User: The target is a Chitinophaga nitroimidazole reductase, NimA, of the pyridoxamine 5'-phosphate oxidase superfamily, and the binder is a 93-residue minibinder.

Target sequence: MLGNLLPEQIEDILTRHVTGRIGCTDGQQPYIVPVSYAYNGTYLVAHSKPGLKIDIMRKNAAVCFEVDEIDDLVNWRSVLVRGRYQEVTDPREKYYLMKFLVGHLQQYHASELAVLNEMSKGLDIQGEAPPIIRPIVFKITVIEKTGRYEKGMTGHGMAES

Starting binder: EEEEEEEEEEFEFNEEAREKIRELRKEARKLRKMVQEGESRKDVEKQIDKIMDMIEEIALSSEFSDDIMEYLNAMLYYLLKMLIKFFKKLAKQ

The two are predicted to dock like this:
């Protein structure tokens, strides 16, 4: 069975996860990367190091964001957010959003470890003291949220692993 | 990253804030050790909550001054990094 998620299911998925994927483009090529985020019921908050995705989003604020739960080929749900990049520069606003990100990450559950591990690789420098790089904090203001799902007959856990 | 001397120079305008920041840094170093030692999730989360409370106290006592908020944002980023590192270690078990 294929269908659309109800608004409350979309909210639940966005709230429970700590990682997702941002899509952005400079007008020529799409760029998709994982991101650590938190959803406050109104917009998404994320942090990032300086880099290509930030450069792209500064030039073109139109972005999408995706998060999913995939149990197997016939049991999954996916949320897509269409929105806009808005960088946070005020130190006080950044403070409240950073606190929110910390609290949200504490809700982490095991299914997202692989994505978090990928995102943490840039934090570990090979023995030399690197220049200190401050994180960029940004919002994704929400224009549209949609969700899709599939629910099949094999959802009773027989395909464990 | 940070040096105690460097950070004390940045906050020379308030001795009370300097002392609280010094204590905050001690607790942050303790958190790093707890993560390295593989302490329980419950204990790591309690230490993070303690640090978050100390950060809030410093923010309030400074009346949210821009210089102190910039420092506290760096500390909050440090907490995010420690959480990610901690969860990475849990995944290896």
């Amino acid at each position: 069975m294929l269908g659309n998620l109800l608004p409350e299911q979309i909210e639940d998925i966005l709230t429970r996860h700590v990682t997702g994927r941002i899509g952005c483009t400079d007008g020529q090529q799409p760029y998709i990367v994982p991101v650590s985020y938190a959803y406050n019921g109104t917009y998404l908050v994320a942090h990032s190091k300086p880099g290509l995705k930030i450069d792209i989003m500064r030039k073109n604020a139109a972005v999408c964001f995706e998060v999913d739960e995939i149990d197997d080929l016939v049991n999954w749900r996916s949320v897509l957010v269409r929105g806009r990049y808005q960088e946070v520069t005020d130190p006080r606003e950044k403070y409240y959003l950073m606190k929110f990100l910390v609290g949200h990450l504490q809700q982490y559950h095991a299914s997202e470890l692989a994505v978090l591990n990928e995102m943490s690789k840039g934090l570990d420098i090979q023995g030399e003291a690197p220049p200190i790089i401050r994180p960029i904090v940004f919002k994704i203001t929400v224009i549209e949220k949609t969700g899709r799902y599939e629910k099949g007959m094999t959802g009773h856990g027989m395909a464990e692993s | 990253e940070e040096e105690e001397e460097e950070e004390e120079e940045e906050f020379e305008f308030n001795e009370e804030a300097r002392e609280k920041i010094r204590e905050l840094r001690k607790e942050a170093r303790k958190l790093r050790k707890m993560v390295q030692e593989g302490e329980s999730r419950k204990d790591v989360e309690k230490q993070i909550d303690k640090i978050m409370d100390m950060i809030e106290e410093i923010a309030l006592s400074s009346e949210f001054s821009d210089d102190i908020m910039e420092y506290l944002n760096a500390m909050l980023y440090y907490l995010l990094k420690m959480l990610i590192k901690f969860f990475k270690k849990l995944a290896k078990q």

Where does the binder sit?

Reply: Its second and third helices lie against a helical stretch of the target that includes Y95, M98, V102, L105 and L116, flanked by strand residue H47 and a loop running from L123 to P135. All the structures and binding outcomes here come from a prediction model, and none is measured.

User: Could E56A/F64Y weaken the interaction with the target?

Reply: Unlikely; it is predicted to stay similar. Binder E56 gives up a hydrogen bond to target Y95 and a salt bridge with K99. Binder Y64 leaves target Y95 but adds a backbone hydrogen bond to R92. Either the changes offset each other or these contacts matter little. The starting design remains the running best.

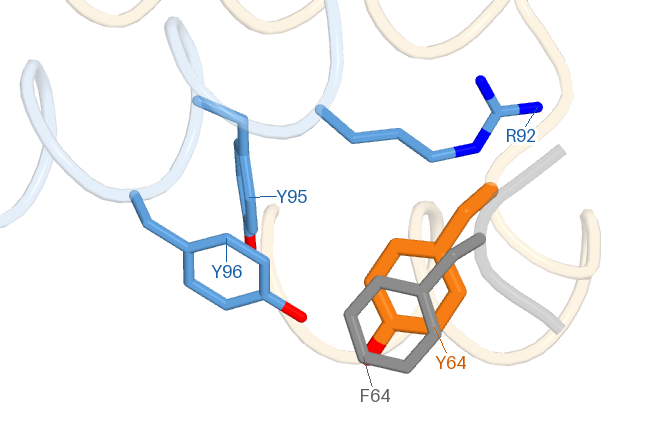
F64Y near target R92, Y95 and Y96, with the old side chain gray, the new one orange and target residues blue. These views use one predicted model apiece and draw its polar contacts as dashes; a bond that most other predictions lack is treated as absent in the text.

User: Which better describes E70M/K88H: a stronger binder than the running best, or a weaker one?

Reply: Neither; it is modelled as equivalent and is not kept. Binder M70 rests against target R134 where glutamate formed a salt bridge. Binder H88 loses lysine's hydrogen bond to target N117 but packs against N117 and S120. Packing seems an adequate substitute for both polar links.

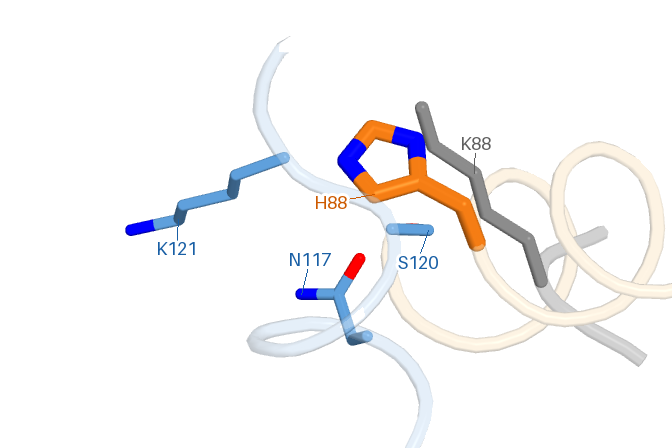
K88H beside target N117, S120 and K121.

User: Does E70Y/N73M give the target a stronger partner than the running best?

Reply: No, a far weaker one is predicted, so it is dropped. Binder Y70 loses the salt bridge with target R134, though the previous variant tolerated that. Binder N73 hydrogen-bonds to the backbone of target P91 and Y95, which methionine's side chain cannot do despite reaching M98 and P135. Losing that anchor is the likelier cause, although tyrosine may contribute.

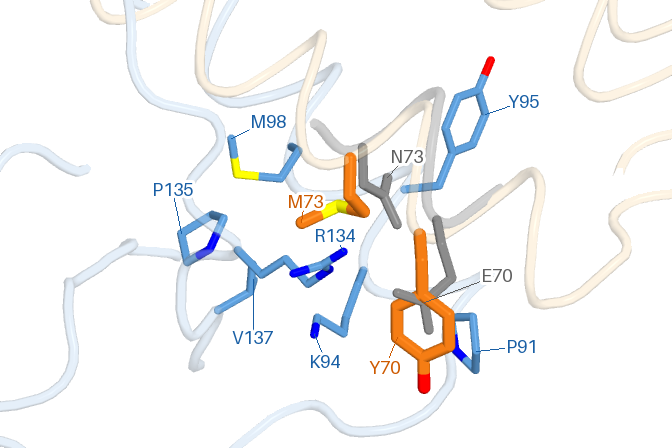
N73M and E70Y among target P91, K94, Y95, M98, R134 and P135.

User: Could L72R/L76Q/L80R weaken the interaction?

Reply: Yes, it likely weakens it greatly, and it is discarded. These three leucines in the binder's third helix cover target Y95, M98, L101, V102 and L105. The variant cannot be placed on the target with confidence, so its contacts are unknown. Burying two charges and an amide against this greasy surface is probably costly, but no single mutation can be blamed.

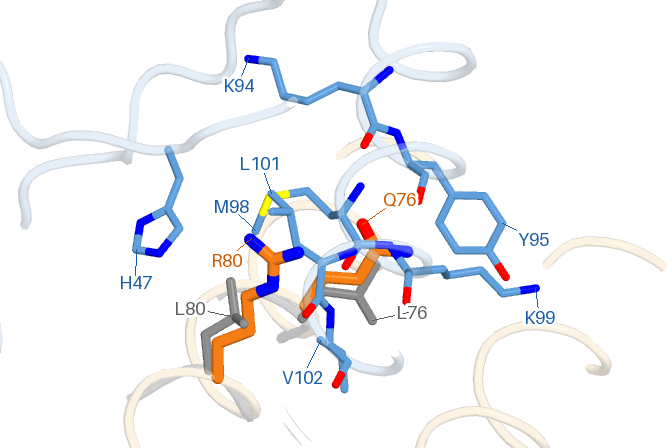
L80R and L76Q laid onto the earlier design's pose, near target H47, Y95, M98, L101 and V102.

User: Is E2D/E56N/Y77F a stronger binder than the running best, or a weaker one?

Reply: Neither; predicted binding is about equal, and the running best stands. Binder position 2 makes no lasting contact, and N56 only grazes target Y95 and K99. Binder F77 keeps tyrosine's packing against target M98 and P135 and adds H47 and I133, suggesting the hydroxyl is dispensable.

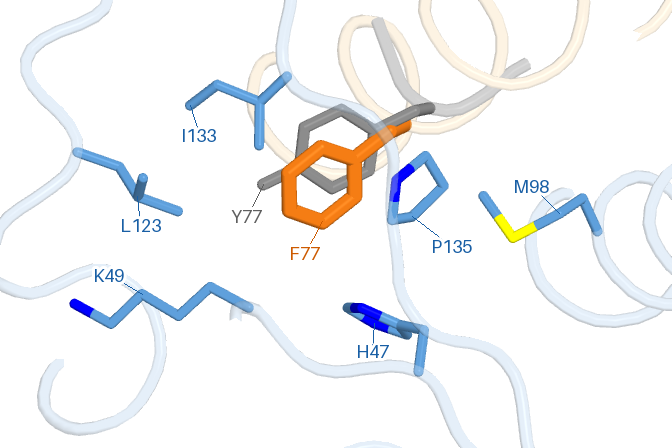
Y77F near target H47, M98, I133 and P135.

User: Does A59Q/L79Q/L80M give the target a stronger partner?

Reply: No, an equivalent one is expected, and it is not adopted. Binder Q59 still lies against target Y95, and position 79 hardly reaches V102 either way. Binder M80 meets the same target residues as leucine, including H47, L101 and L105, as befits another flexible hydrophobic side chain.

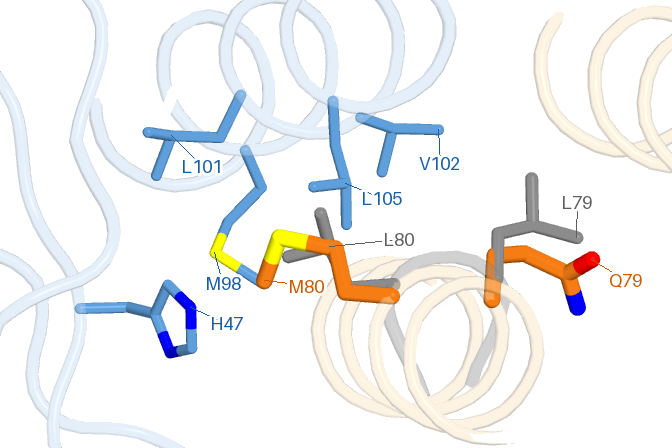
L80M and L79Q near target H47, M98, L101, V102 and L105.

User: Could R41Y/E56Q weaken the interaction?

Reply: Unlikely; it should stay similar in the model, so nothing changes. In the binder's second helix, Y41 keeps arginine's hydrogen bond to the backbone of target Q106 but loses the one to Y108. Binder Q56 hydrogen-bonds to target Y95 and K99, so neither original charge appears necessary.

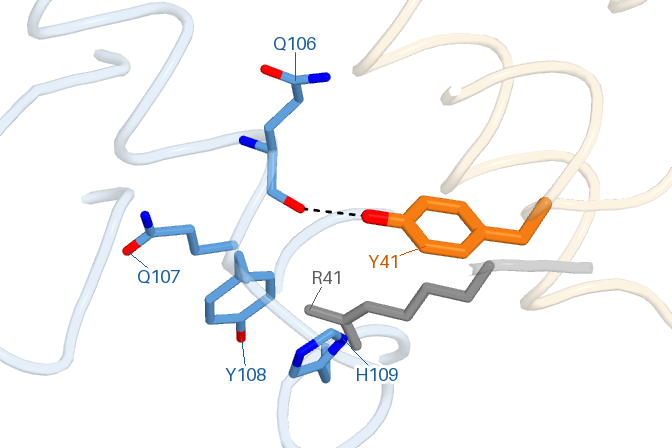
R41Y beside target Q106, Q107, Y108 and H109.

User: Which describes R41I/L80A: stronger than the running best, or weaker?

Reply: Neither; it is computed to bind equivalently and is left behind. Binder I41 loses hold of the target, and A80 only brushes the pocket that leucine occupied. New contacts may compensate: binder F11 meets target R134, I48 meets Q106, and L76 meets V102.

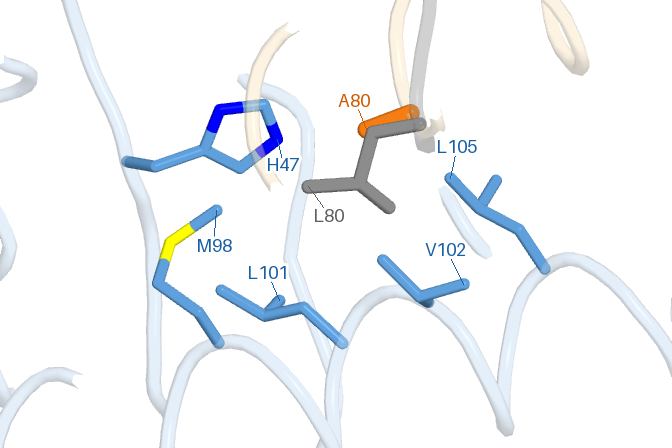
L80A facing target H47, M98, L101, V102 and L105.

User: Does D49Q/A59L/F87I give the target a stronger partner?

Reply: No, the prediction is a weaker one, and it is dropped. Binder position 49 loses a marginal contact with target Q106, while L59 stays against Y95. Binder I87 retains phenylalanine's contacts with target L105 and Y108 and adds L116. These contacts do not explain the decline, though a branched isoleucine may fit less well than a flat ring.

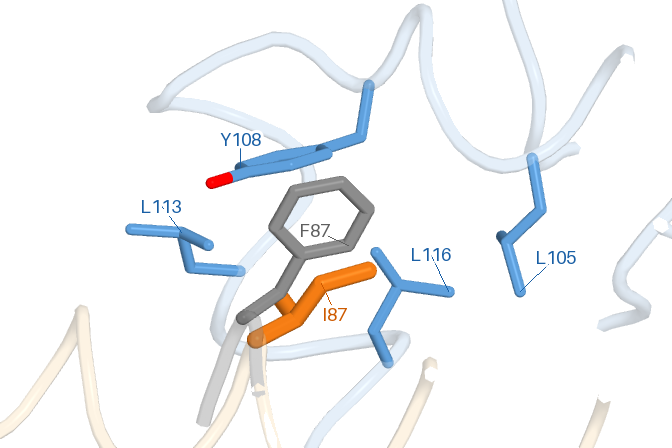
F87I among target L105, Y108, L113 and L116.

User: Could E1T/R41M/E70G weaken the interaction?

Reply: Yes, it likely weakens it, so it is not kept. Binder position 1 makes no steady contact, and M41 trades backbone hydrogen bonds for packing against target Y108. Binder G70 loses both target P91 and R134. Since other substitutions at 41 are tolerated, glycine is the main suspect: it removes contacts and tends to destabilize helices.

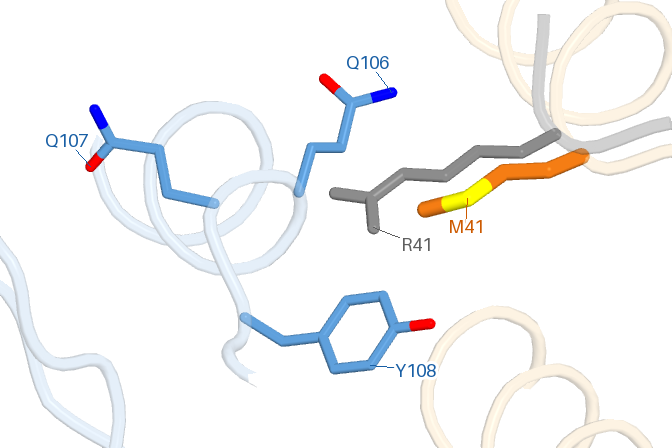
R41M near target Q106, Q107 and Y108.

User: Is L80Y/I84L a stronger binder than the running best, or a weaker one?

Reply: A stronger binder, by prediction, and it becomes the running best. Binder Y80 gives up target M98 but reaches S36 on the strand while keeping H47, L101, V102 and L105. Binder L84 moves from target S120 to L105 and retains L116. The pair plausibly fits this hydrophobic patch better, and leucine suits a helix, but their contributions are not separated.

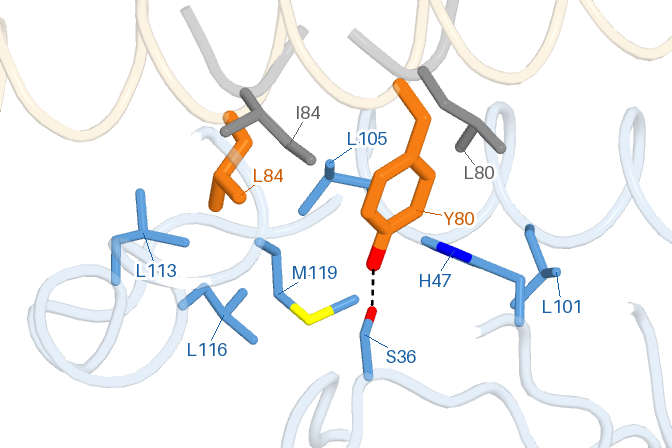
L80Y and I84L among target S36, H47, L101, L105 and L116.

User: Does E2I/Y78R give the target a stronger partner than this running best?

Reply: No, an equivalent one in the model, and it is not adopted. Binder position 2 still has no lasting contact. Binder Y78 rests on target P130 and P131, whereas arginine only skims P130. That ring-on-proline packing apparently contributes little.

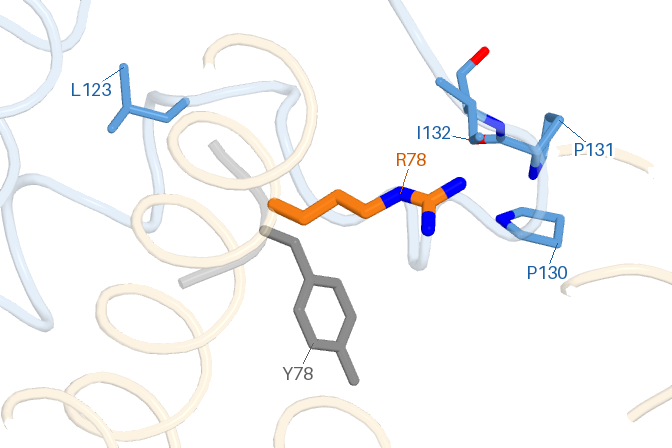
Y78R near target L123, P130, P131 and I132.

User: Could E2K/F64G/Y78Q weaken the interaction?

Reply: Unlikely; predicted binding stays similar, and the running best holds. Binder K2 makes no steady contact, G64 loses most of the packing against target R92 and Y95, and Q78 sits loosely by P130 to I132. Binder M69 picks up target R92, perhaps covering for the missing phenylalanine.

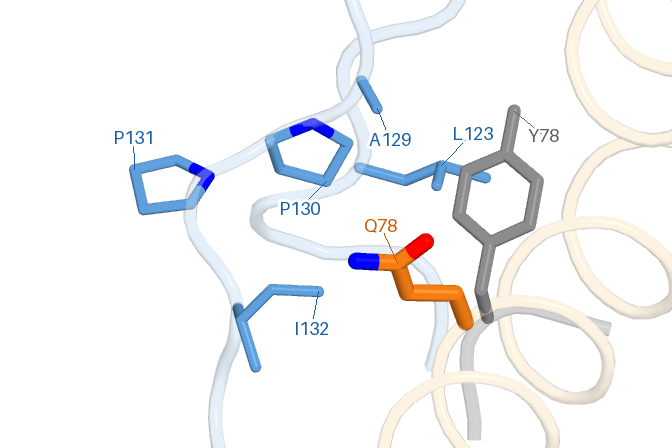
Y78Q beside target A129, P130, P131 and I132.

User: Which describes R25L/Y77S/Y80A: stronger or weaker?

Reply: Neither; it is modelled as equivalent and is not carried forward. Binder L25, in the first helix, settles onto target P130. Binder S77 gives up much of tyrosine's packing but hydrogen-bonds to target H47, and A80 largely vacates its pocket. The binder also shifts position and gains contacts elsewhere, which may mask the loss of two rings.

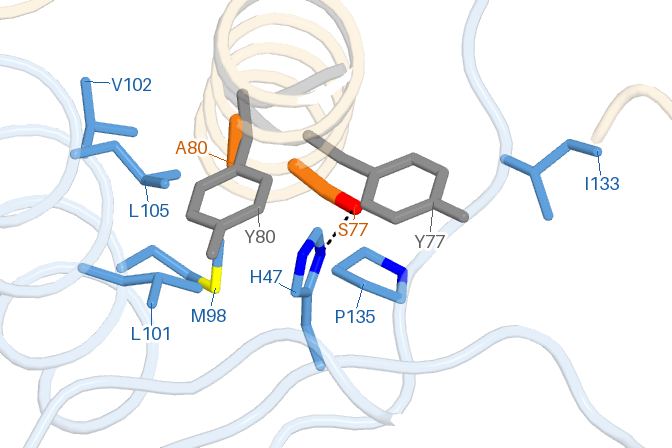
Y80A and Y77S near target H47, M98, L101, L105, I133 and P135.

User: Does E9K/Q36L give the target a stronger partner?

Reply: No, an equivalent one is expected, so the running best stays. Binder position 9 has no steady contact with either charge. Binder L36 packs against target I125 where glutamine grazed Q126, but this small hydrophobic contact brings no evident gain.

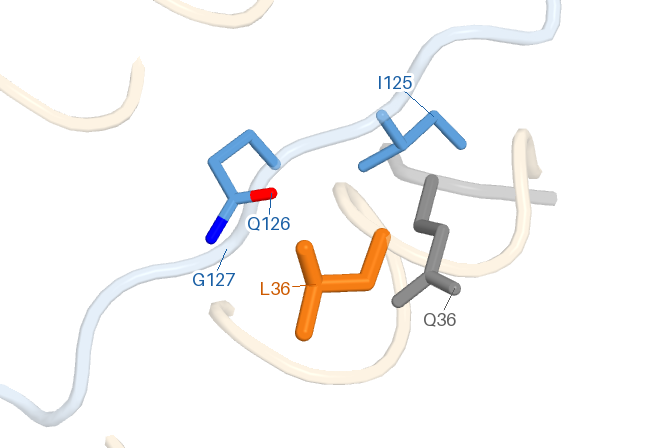
Q36L beside target I125, Q126 and G127.

User: Could R32H/F64E/M69L weaken the interaction?

Reply: Unlikely; the model says it should strengthen it, making this the running best. In the binder's first helix, R32 hydrogen-bonds to the backbone of target I125 and E128. Histidine instead bonds to the backbone of G127 and A129 and packs against E128 and A129. Binder E64 leaves the target, while L69 adds R92 to its contacts with P91 and Y95. Binder A74 also gains target I132 and I133. A closer fit along the loop may help, but credit belongs to the three mutations together.

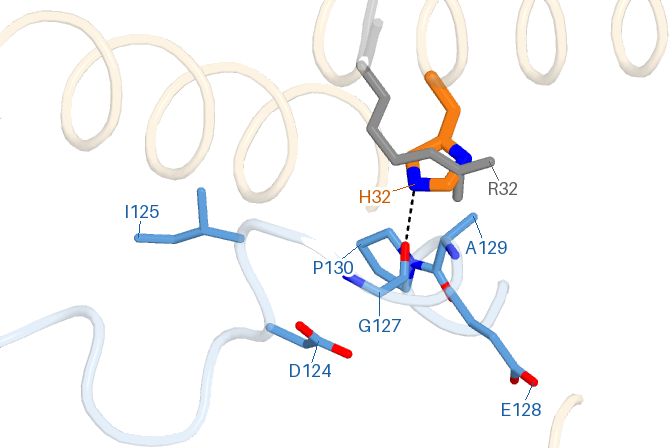
R32H along target I125, G127, E128, A129 and P130.

User: Is D49N/Y80A a stronger binder than this running best, or a weaker one?

Reply: Neither; predicted binding is equivalent, and it is not kept. Binder N49 preserves aspartate's hydrogen bond to target Q106. Binder A80 loses most of the pocket contacts, while Y77 gains a hydrogen bond to the backbone of target K49. Alanine is again tolerated at 80, which cautions against crediting tyrosine alone for the gain from L80Y/I84L.

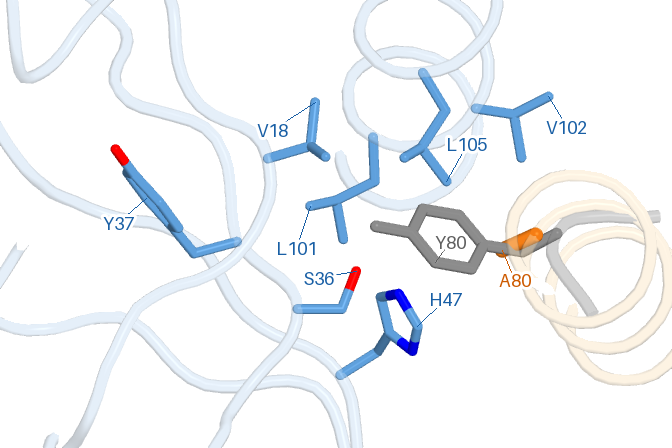
Y80A facing target S36, H47, L101, V102 and L105.

User: Does R41Q/Y78Q give the target a stronger partner?

Reply: No, an equivalent one is computed, and it is not adopted. Binder R41 by now only brushes target Y108, so glutamine has little to lose. Binder Q78 keeps its place against target P130, hydrogen-bonds to that backbone and reaches I132. Binder K85 meanwhile loses target D124 and I125, possibly cancelling the benefit.

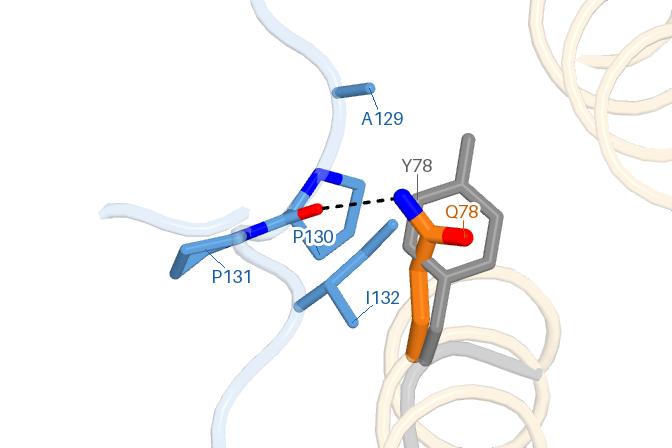
Y78Q near target A129, P130, P131 and I132.

User: Which design is best overall?

Reply: The one carrying L80Y/I84L and R32H/F64E/M69L. It is predicted to bind far better than the start, with a confidently modelled interface.

Final binder: EEEEEEEEEEFEFNEEAREKIRELRKEARKLHKMVQEGESRKDVEKQIDKIMDMIEEIALSSEESDDILEYLNAMLYYLYKMLLKFFKKLAKQ

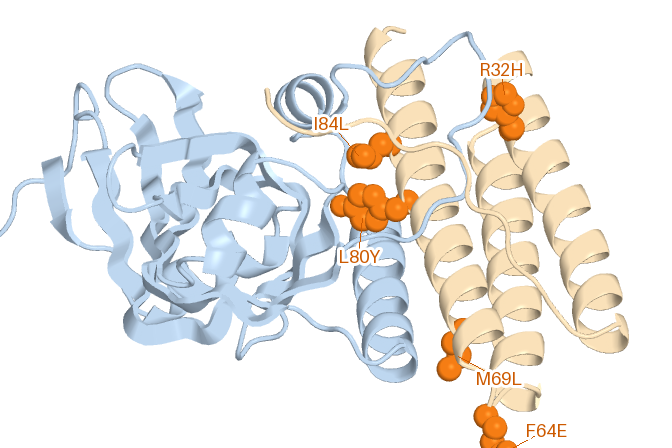
The whole final complex, with the target pale blue, the binder pale orange and side chains that differ from the start as orange spheres.

User: What does this target want from a binder?

Reply: The predictions favor a third helix with a hydrophobic face: binder L69, L72 and L76 around target Y95, and L83, L84 and F87 around target L105. Within that face, they favor a small polar side chain, binder N73, that can hydrogen-bond to the target backbone. Binder Y80 fills the pocket by target H47, though alanine is accepted there. Along the target's G127 to A129 loop, they favor backbone hydrogen bonding and packing like that of binder H32, bearing in mind that each gain comes from combined mutations.

Binder positions 41, 56, 64, 77 and 78 accept varied side chains, and the starting salt bridges appear optional. The predictions argue against making 72, 76 and 80 polar or charged together, and against E70Y/N73M. More tentatively, they discourage glycine at 70 and the combination D49Q/A59L/F87I.